Designing a minibinder against an HPr domain protein from Roseburia

The target is an HPr domain-containing protein from Roseburia, and the sequence used here may be a single domain of it.

Target sequence: MDVMKKVNVLLNSPEKVGKFIQILQKFNCNFDLESGRGCVDAKSMIGVMSLNLKKCAQLSIHADDAEAGKIIQNIQDYVVE

Starting binder, 89 residues: NNMSKEEILFKMAKRLLKFIKSIVGVEEGSFGENLKEGEDPEEIFENFLEEFQQLLEKMTDKQMERVEKSLEKFMKLFLKIMEKKKKKQ

In silico complex, binder last:
Amino acid sequence: MDVMKKVNVLLNSPEKVGKFIQILQKFNCNFDLESGRGCVDAKSMIGVMSLNLKKCAQLSIHADDAEAGKIIQNIQDYVVE
Amino acid sequence: NNMSKEEILFKMAKRLLKFIKSIVGVEEGSFGENLKEGEDPEEIFENFLEEFQQLLEKMTDKQMERVEKSLEKFMKLFLKIMEKKKKKQ
């Protein structure tokens, strides 16, 4: 059941960064956030802050469809095309 | 009464960058002069982040672990301040 779902997010303000990380930290699955040449643990404050967040980032959600759906619903405000 | 939350955020940013610079071993001279008391909280955070990202390139994993909790505390205070600003809108 190790399914991965990818969604694009935009975290172009410090407030969005903080809230996004706080939401993801409530879930027990793994997340990767990729922007440009960087790829970090999306639950890691230091990791996420190391990325260029003025650009879209791709979130990889390592969870099944049901859990990924819940997570995406919780982060809907940050999701972009 | 004590300091405002914005003033506390400013002092936390300043002290955190000073601490990181000391453990990485870089010059402290110019930090804090870009942060001004009474500045908008978002500007305080963005100025902090700019300096912090440069310092990250010089940090070991162990050094990063030493600052992680303080960084989370700084972020939590920032978010609390921003939440209050949204209520006034």
């Amino acid at each position: 059941m190790d399914v991965m779902k990818k969604v694009n997010v935009l975290l172009n303000s410090p407030e969005k960064v903080g809230k996004f990380i706080q939401i993801l930290q409530k879930f027990n699955c793994n997340f990767d956030l990729e922007s440009g040449r960087g790829c970090v643990d999306a639950k890691s404050m230091i990791g996420v802050m190391s990325l260029n967040l003025k650009k879209c980032a791709q979130l990889s959600i390592h969870a099944d469809d049901a859990e990924a759906g819940k997570i995406i619903q919780n982060i809907q405000d940050y999701v972009v095309e | 009464n004590n300091m405002s939350k914005e003033e506390i955020l400013f002092k936390m940013a300043k002290r955190l960058l000073k601490f990181i610079k000391s453990i990485v071993g870089v010059e402290e001279g110019s930090f804090g002069e870009n942060l001004k008391e009474g500045e908008d909280p978002e500007e305080i955070f963005e100025n902090f982040l700019e300096e912090f990202q440069q310092l990250l390139e010089k940090m070991t994993d162990k050094q990063m672990e030493r600052v992680e909790k303080s960084l989370e505390k700084f972020m939590k205070l920032f978010l609390k301040i921003m939440e209050k600003k949204k209520k006034k809108q």

The site has two parts. One is a helical stretch of the target carrying P14, E15, G18, K19 and Q22. The other is a largely hydrophobic patch formed by M45, I46, M49 and S50, with loop residues such as S44 and L51 at its edges. The binder meets both with its second and third helices. All structures and outcomes here are computed, and no experiment backs them.

Each candidate is made from the best design so far and compared with it. Changes always refer to binder residues.

The first candidate, F45N/F78L, is predicted to bind much more weakly. In the starting binder, F45 rests against target P14 and M49, and F78 against target P14 and E15. With one ring replaced by a polar amide and the other by a smaller side chain, the binder has no reliable modelled position. Lost cover around the proline is a plausible cause, though the two changes cannot be separated.

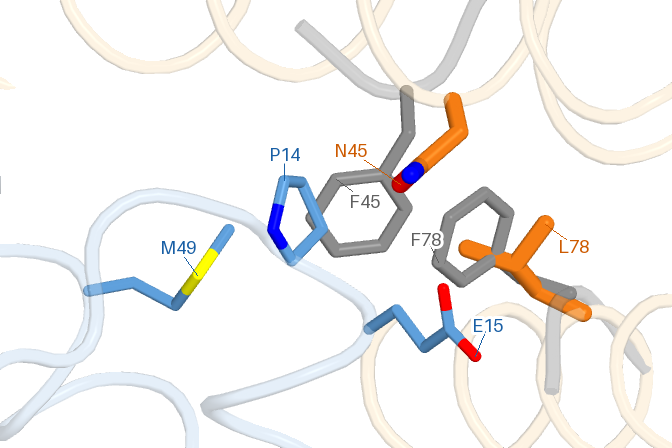
F45N/F78L near target P14, E15 and M49, with old side chains in gray, new ones in orange and target residues in blue. Each close-up shows one of several predicted models, with close polar atoms joined by dashes; the description keeps to bonds found in a majority of the models.

L79E is predicted to be harmful. The binder's leucine lies across target E15, G18, K19 and Q22, whereas the glutamate version cannot be placed with confidence. A carboxylate might pair with target K19, but it would also approach target E15 and remove a nonpolar surface, and these costs seem to dominate.

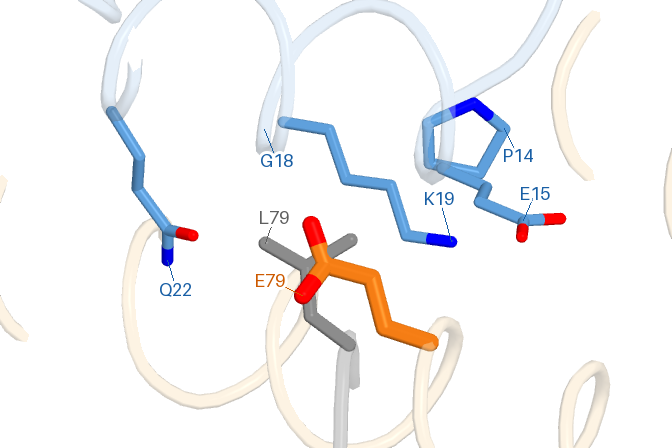
L79E with target P14, E15, G18, K19 and Q22.

With K86R, the binder is predicted to bind more tightly. Its lysine forms a salt bridge with target E15 while sitting near the like charge of target K19. Arginine keeps the bridge, and its broad guanidinium group may engage the carboxylate better. The approach to K19 disappears here but returns in later models, so relief of repulsion is a less secure explanation. This becomes the best design so far.

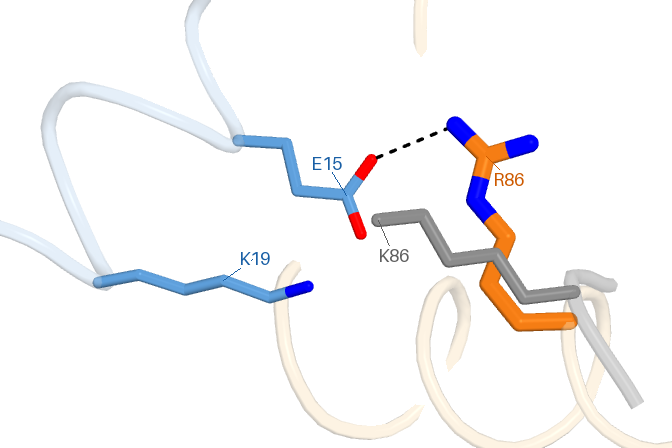
K86R with target E15 and K19.

The pair K18R/F45M is predicted to be helpful. Binder position 18, in the first helix, has no lasting contact with the target as either residue. At binder position 45, methionine stays against target P14 but gives up the ring's contact with target M49. An aromatic ring is evidently not required there, although the contacts do not explain the gain. Both changes are carried forward.

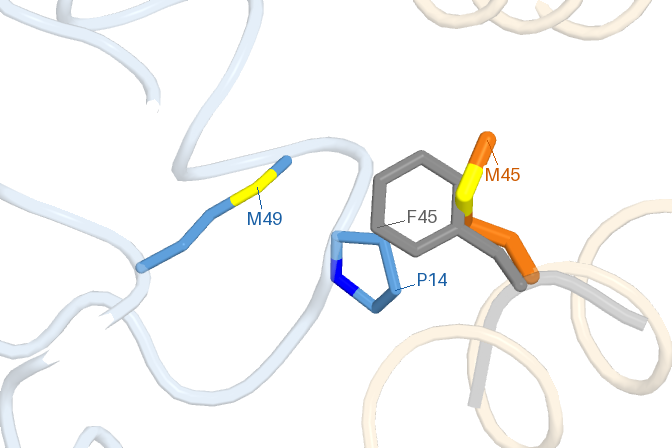
F45M with target P14 and M49.

For L49E/E68M/R86Q, predicted binding is much weaker. Beforehand, binder L49 touches target P14 and M49, binder E68 lies against target I46, and binder R86 pairs with target E15. Afterwards the placement is uncertain. Putting a charge into a hydrophobic contact and removing a salt bridge could each be costly, and the methionine's own effect is unknown.

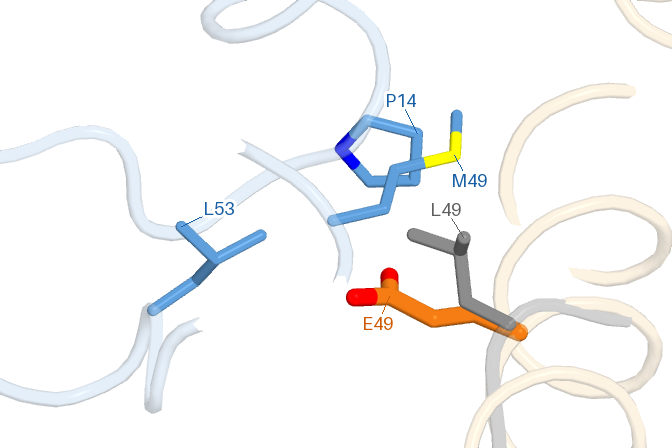
L49E, laid onto the earlier design's pose, with target P14, M49 and L53.

E46V/L56H/F78M is predicted to be very harmful. The original binder residues meet the target at P14 (E46), at S50 (L56) and at P14 and E15 (F78), and the candidate yields no dependable arrangement. Valine tends to suit a helix less well than glutamate, histidine is more polar than leucine, and methionine lacks a flat ring. Any of these may contribute.

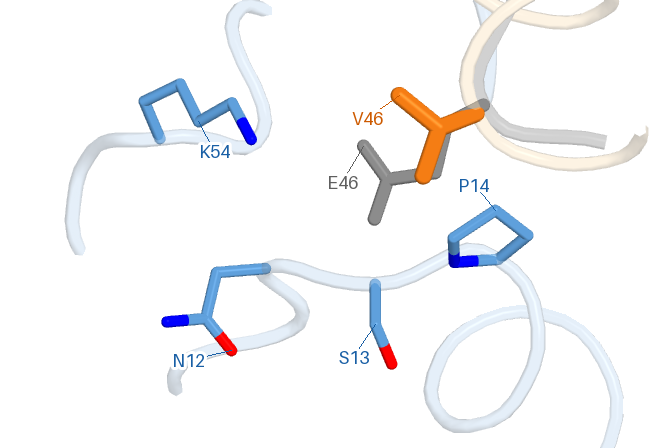
E46V, laid onto the earlier design's pose, with target N12, S13, P14 and K54.

The candidate E42M/E46N/L71F is predicted to bind more weakly. Binder M42 replaces a repulsive approach to target E15 with a contact to target P14, while binder N46 loses hold of that proline. Binder F71 touches target M45, I46 and M49, as the leucine does. Elsewhere, binder F52 shifts from target M49 to I46, binder L56 and V67 also reach I46, and binder M75 leaves target G18. The larger ring may alter how the helices sit, but it is not tested alone.

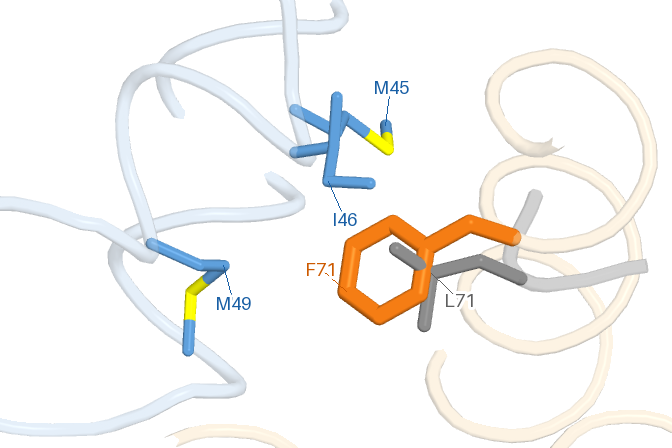
L71F with target M45, I46 and M49.

On its own, F78H is predicted to do great harm. The binder's phenylalanine covers target P14 and E15, and with histidine no trustworthy complex emerges. Histidine is also aromatic, but smaller and more polar. This position therefore appears to need a broad nonpolar face, which suits the ring of a proline and the aliphatic part of a glutamate.

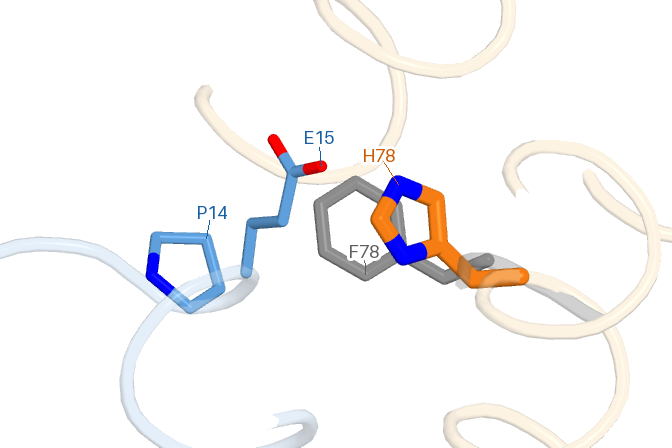
F78H with target P14 and E15.

Combining E68K/F78N/L79N gives a binder predicted to bind far more weakly. It reverses the charge beside target I46 and puts small amides where binder F78 and L79 cover target P14, E15, G18 and Q22. Its position on the target is unresolved. This agrees with the single polar changes at 78 and 79, and says little about the lysine.

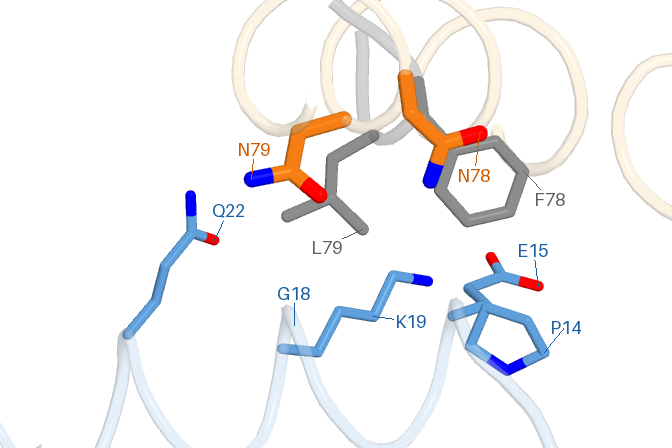
L79N and F78N, laid onto the earlier design's pose, with target P14, E15, G18, K19 and Q22.

L71A is predicted to weaken binding. The binder's leucine spans target M45, I46 and M49, but alanine reaches only I46. Binder F52 and V67 gain contact with I46, and binder E68 gains a hydrogen bond to target S44. These additions apparently cannot make up for leaving the hydrophobic patch underfilled.

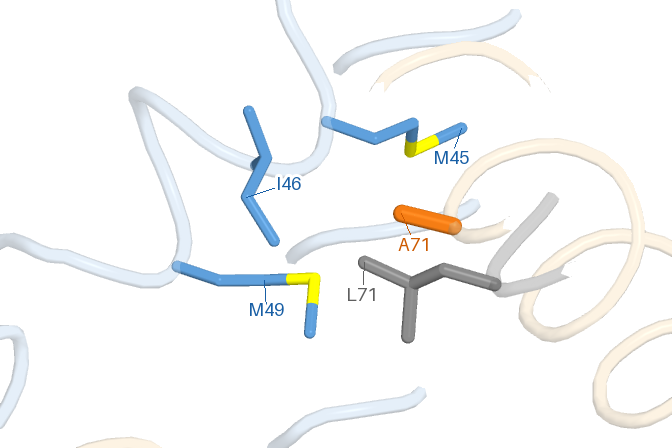
L71A with target M45, I46 and M49.

The changes E42R/M82R/R86M are together predicted to be strongly harmful. All surround target E15: binder E42 is a nearby like charge, binder M82 lies against it, and binder R86 forms the salt bridge. Two new arginines might seem to suit a glutamate, yet the model finds no convincing way to seat the binder. The exact placement of charged and nonpolar groups probably matters more than net charge.

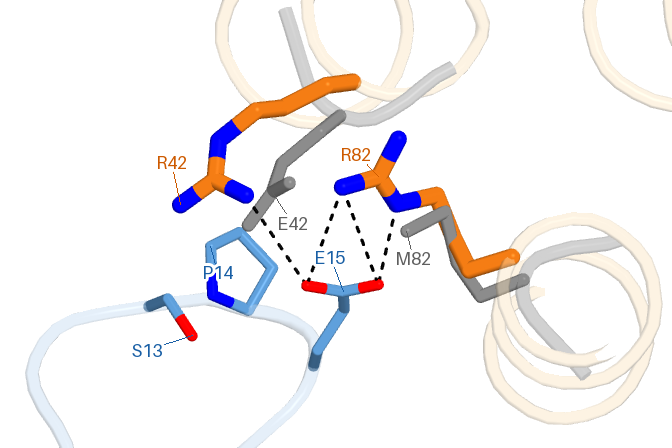
E42R and M82R with target S13, P14 and E15.

F78A/M82L is predicted to bind much more weakly. Binder L82 still touches target E15, but A78 no longer holds target P14 or E15. Binder M75 moves off target G18 and gains P14 and M49, binder L79 loses target Q22, and binder E83 meets target K19. The pattern suggests an interface shifting around the gap left by the ring, although the leucine may share responsibility.

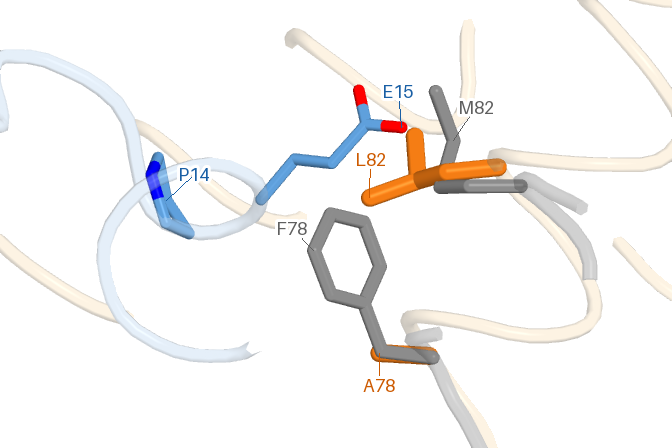
F78A and M82L with target P14 and E15.

K21G is predicted to be harmless, leaving binding about the same. Binder position 21 lies in the first helix and makes no persistent target contact before or after. Glycine can destabilize a helix, but no such cost shows in this outcome. The change is not kept.

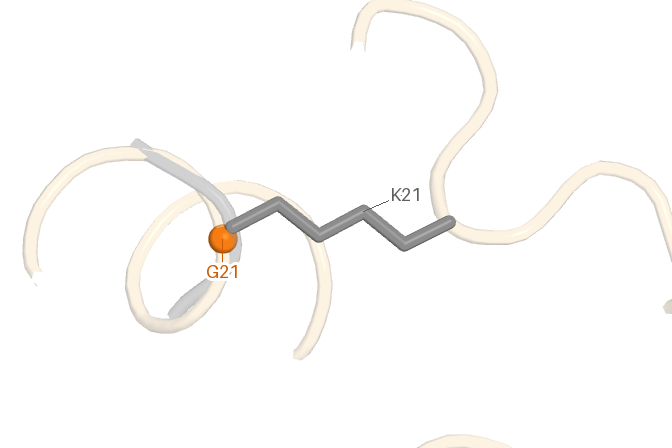
K21G, with no target residue near enough to be drawn.

With M75L, the binder is predicted to bind far more weakly. Its methionine touches target G18 and M45. Leucine keeps both and adds target M49, while binder L79 loses target Q22. These contacts hardly explain so large a drop. One possibility is that slender, flexible methionine fits over the glycine in a way that branched leucine cannot.

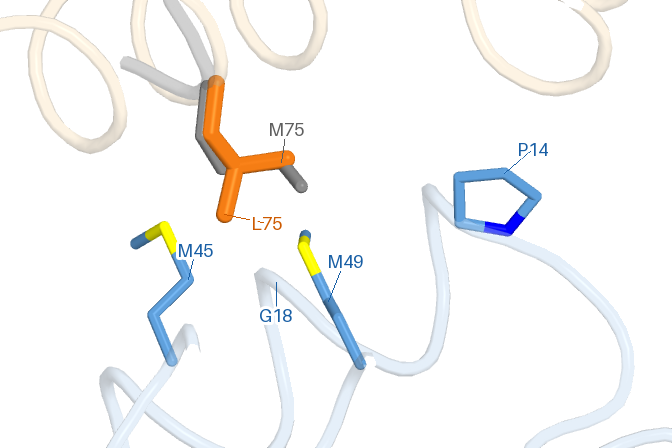
M75L with target P14, G18, M45 and M49.

G32A/L49I/F52L is predicted to bind more tightly. Binder position 32 is in a loop and stays off the interface. Binder I49 retains target P14 and M49, and binder L52 retains target M49. Meanwhile binder L56 and V67 gain target I46, and binder E68 forms a hydrogen bond to target S44. Reshaped but still hydrophobic side chains may let the helices settle better, though similar gains also appear in weaker candidates. No single change can take the credit, and all three enter the best design so far.

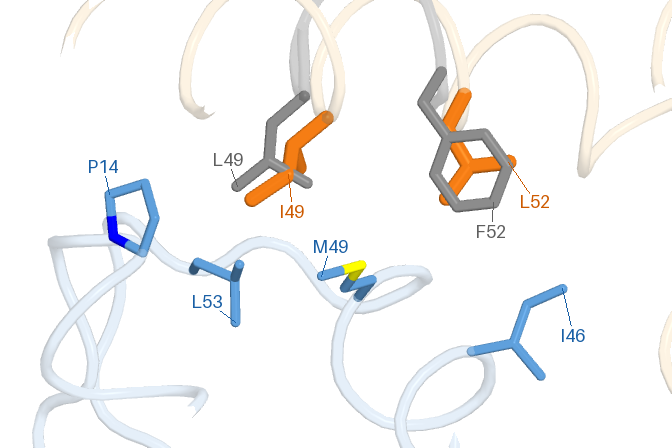
L49I and F52L with target P14, I46, M49 and L53.

The prediction for M3K/E72V is essentially unchanged binding. Binder position 3 is in a loop without steady target contact. Binder E72 only grazes target Q25, K43 and M45, and valine just brushes M45. The hydrogen bond from binder E68 to target S44 is lost with no evident net cost. Neither change is adopted.

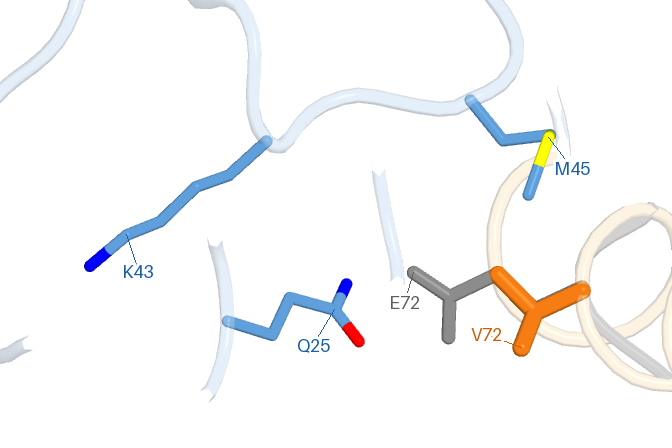
E72V with target Q25, K43 and M45.

E46N/E72V is predicted to be harmless. In this setting binder N46 keeps the glutamate's contact with target P14. Binder V72 again skims target M45, and the bond to target S44 again disappears. Position 46 thus seems not to need a negative charge, which hints that E46N may not have driven the loss seen with E42M/E46N/L71F. The best design so far stays as it is.

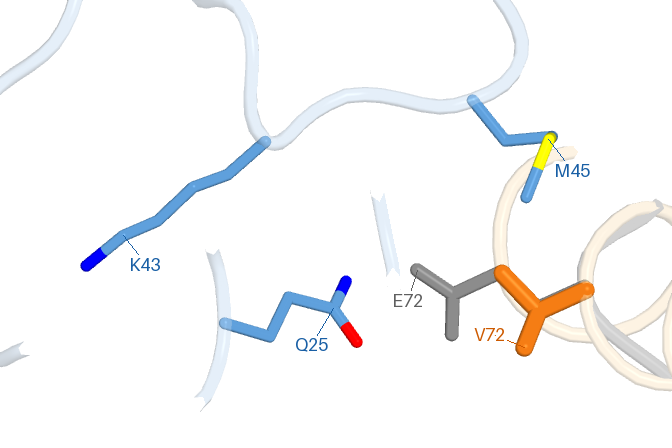
E72V with target Q25, K43 and M45.

S30A/L71A is predicted to be harmful. Binder position 30, in a loop, has no stable target contact with either side chain. Binder A71 touches target M45 and I46 but falls short of M49. Since L71A alone also loses that contact and weakens predicted binding, it is the likelier cause.

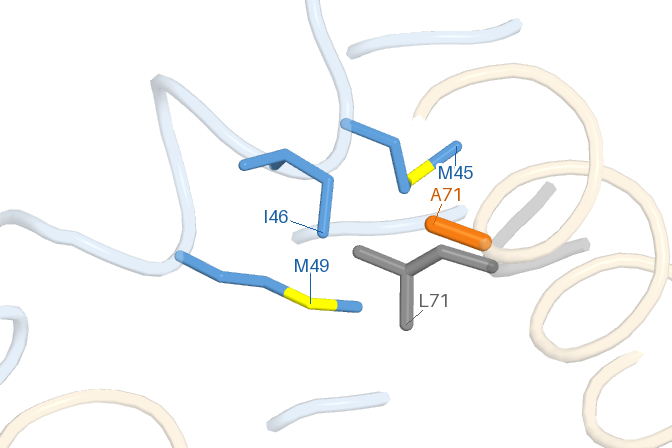
L71A with target M45, I46 and M49.

The best design overall carries K18R/G32A/F45M/L49I/F52L/K86R. It is predicted to bind much more tightly than the starting binder, and its interface is modelled with confidence.

Final sequence: NNMSKEEILFKMAKRLLRFIKSIVGVEEGSFAENLKEGEDPEEIMENFIEELQQLLEKMTDKQMERVEKSLEKFMKLFLKIMEKKRKKQ

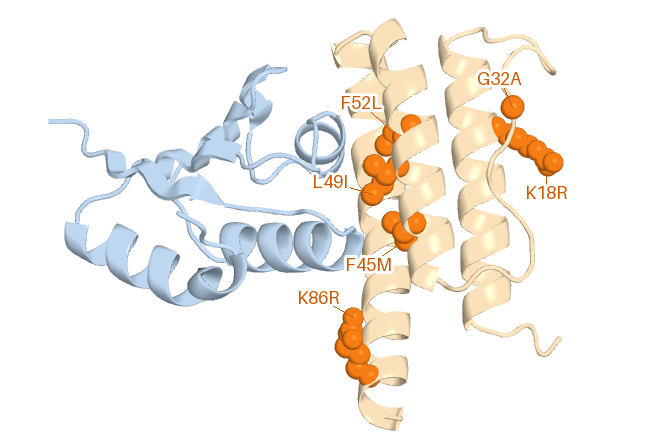
The whole final complex, with the target in pale blue, the binder in pale orange and side chains that differ from the start as orange spheres.

The predictions favor a continuous nonpolar surface that joins the two parts of the site. Along the target helix bearing P14, E15 and G18, they favor phenylalanine at binder position 78, methionine at 75 and leucine at 79. Over target M45, I46 and M49, they favor leucine at binder position 71. Methionine at binder 45, isoleucine at 49 and leucine at 52 complete the cover of target P14 and M49, though these are tested only in combination. Binder L56, M64 and V67 gather around target I46.

At the edges, the predictions favor arginine at binder position 86 to pair with target E15. Binder Q53 hydrogen-bonds to the backbone of target M49 and L51, but is never varied. Binder E68 bonds to the backbone of target M45 and I46, and also to S44, a bond that seems dispensable. Binder positions 3, 21, 46 and 72 tolerate the changes seen in the neutral candidates.

The predictions argue against a smaller or more polar residue at binder position 78, a charge or amide at 79, alanine at 71, and even the conservative-looking leucine at 75. With less certainty, they also disfavor a charge at 49 and giving up the salt bridge from 86.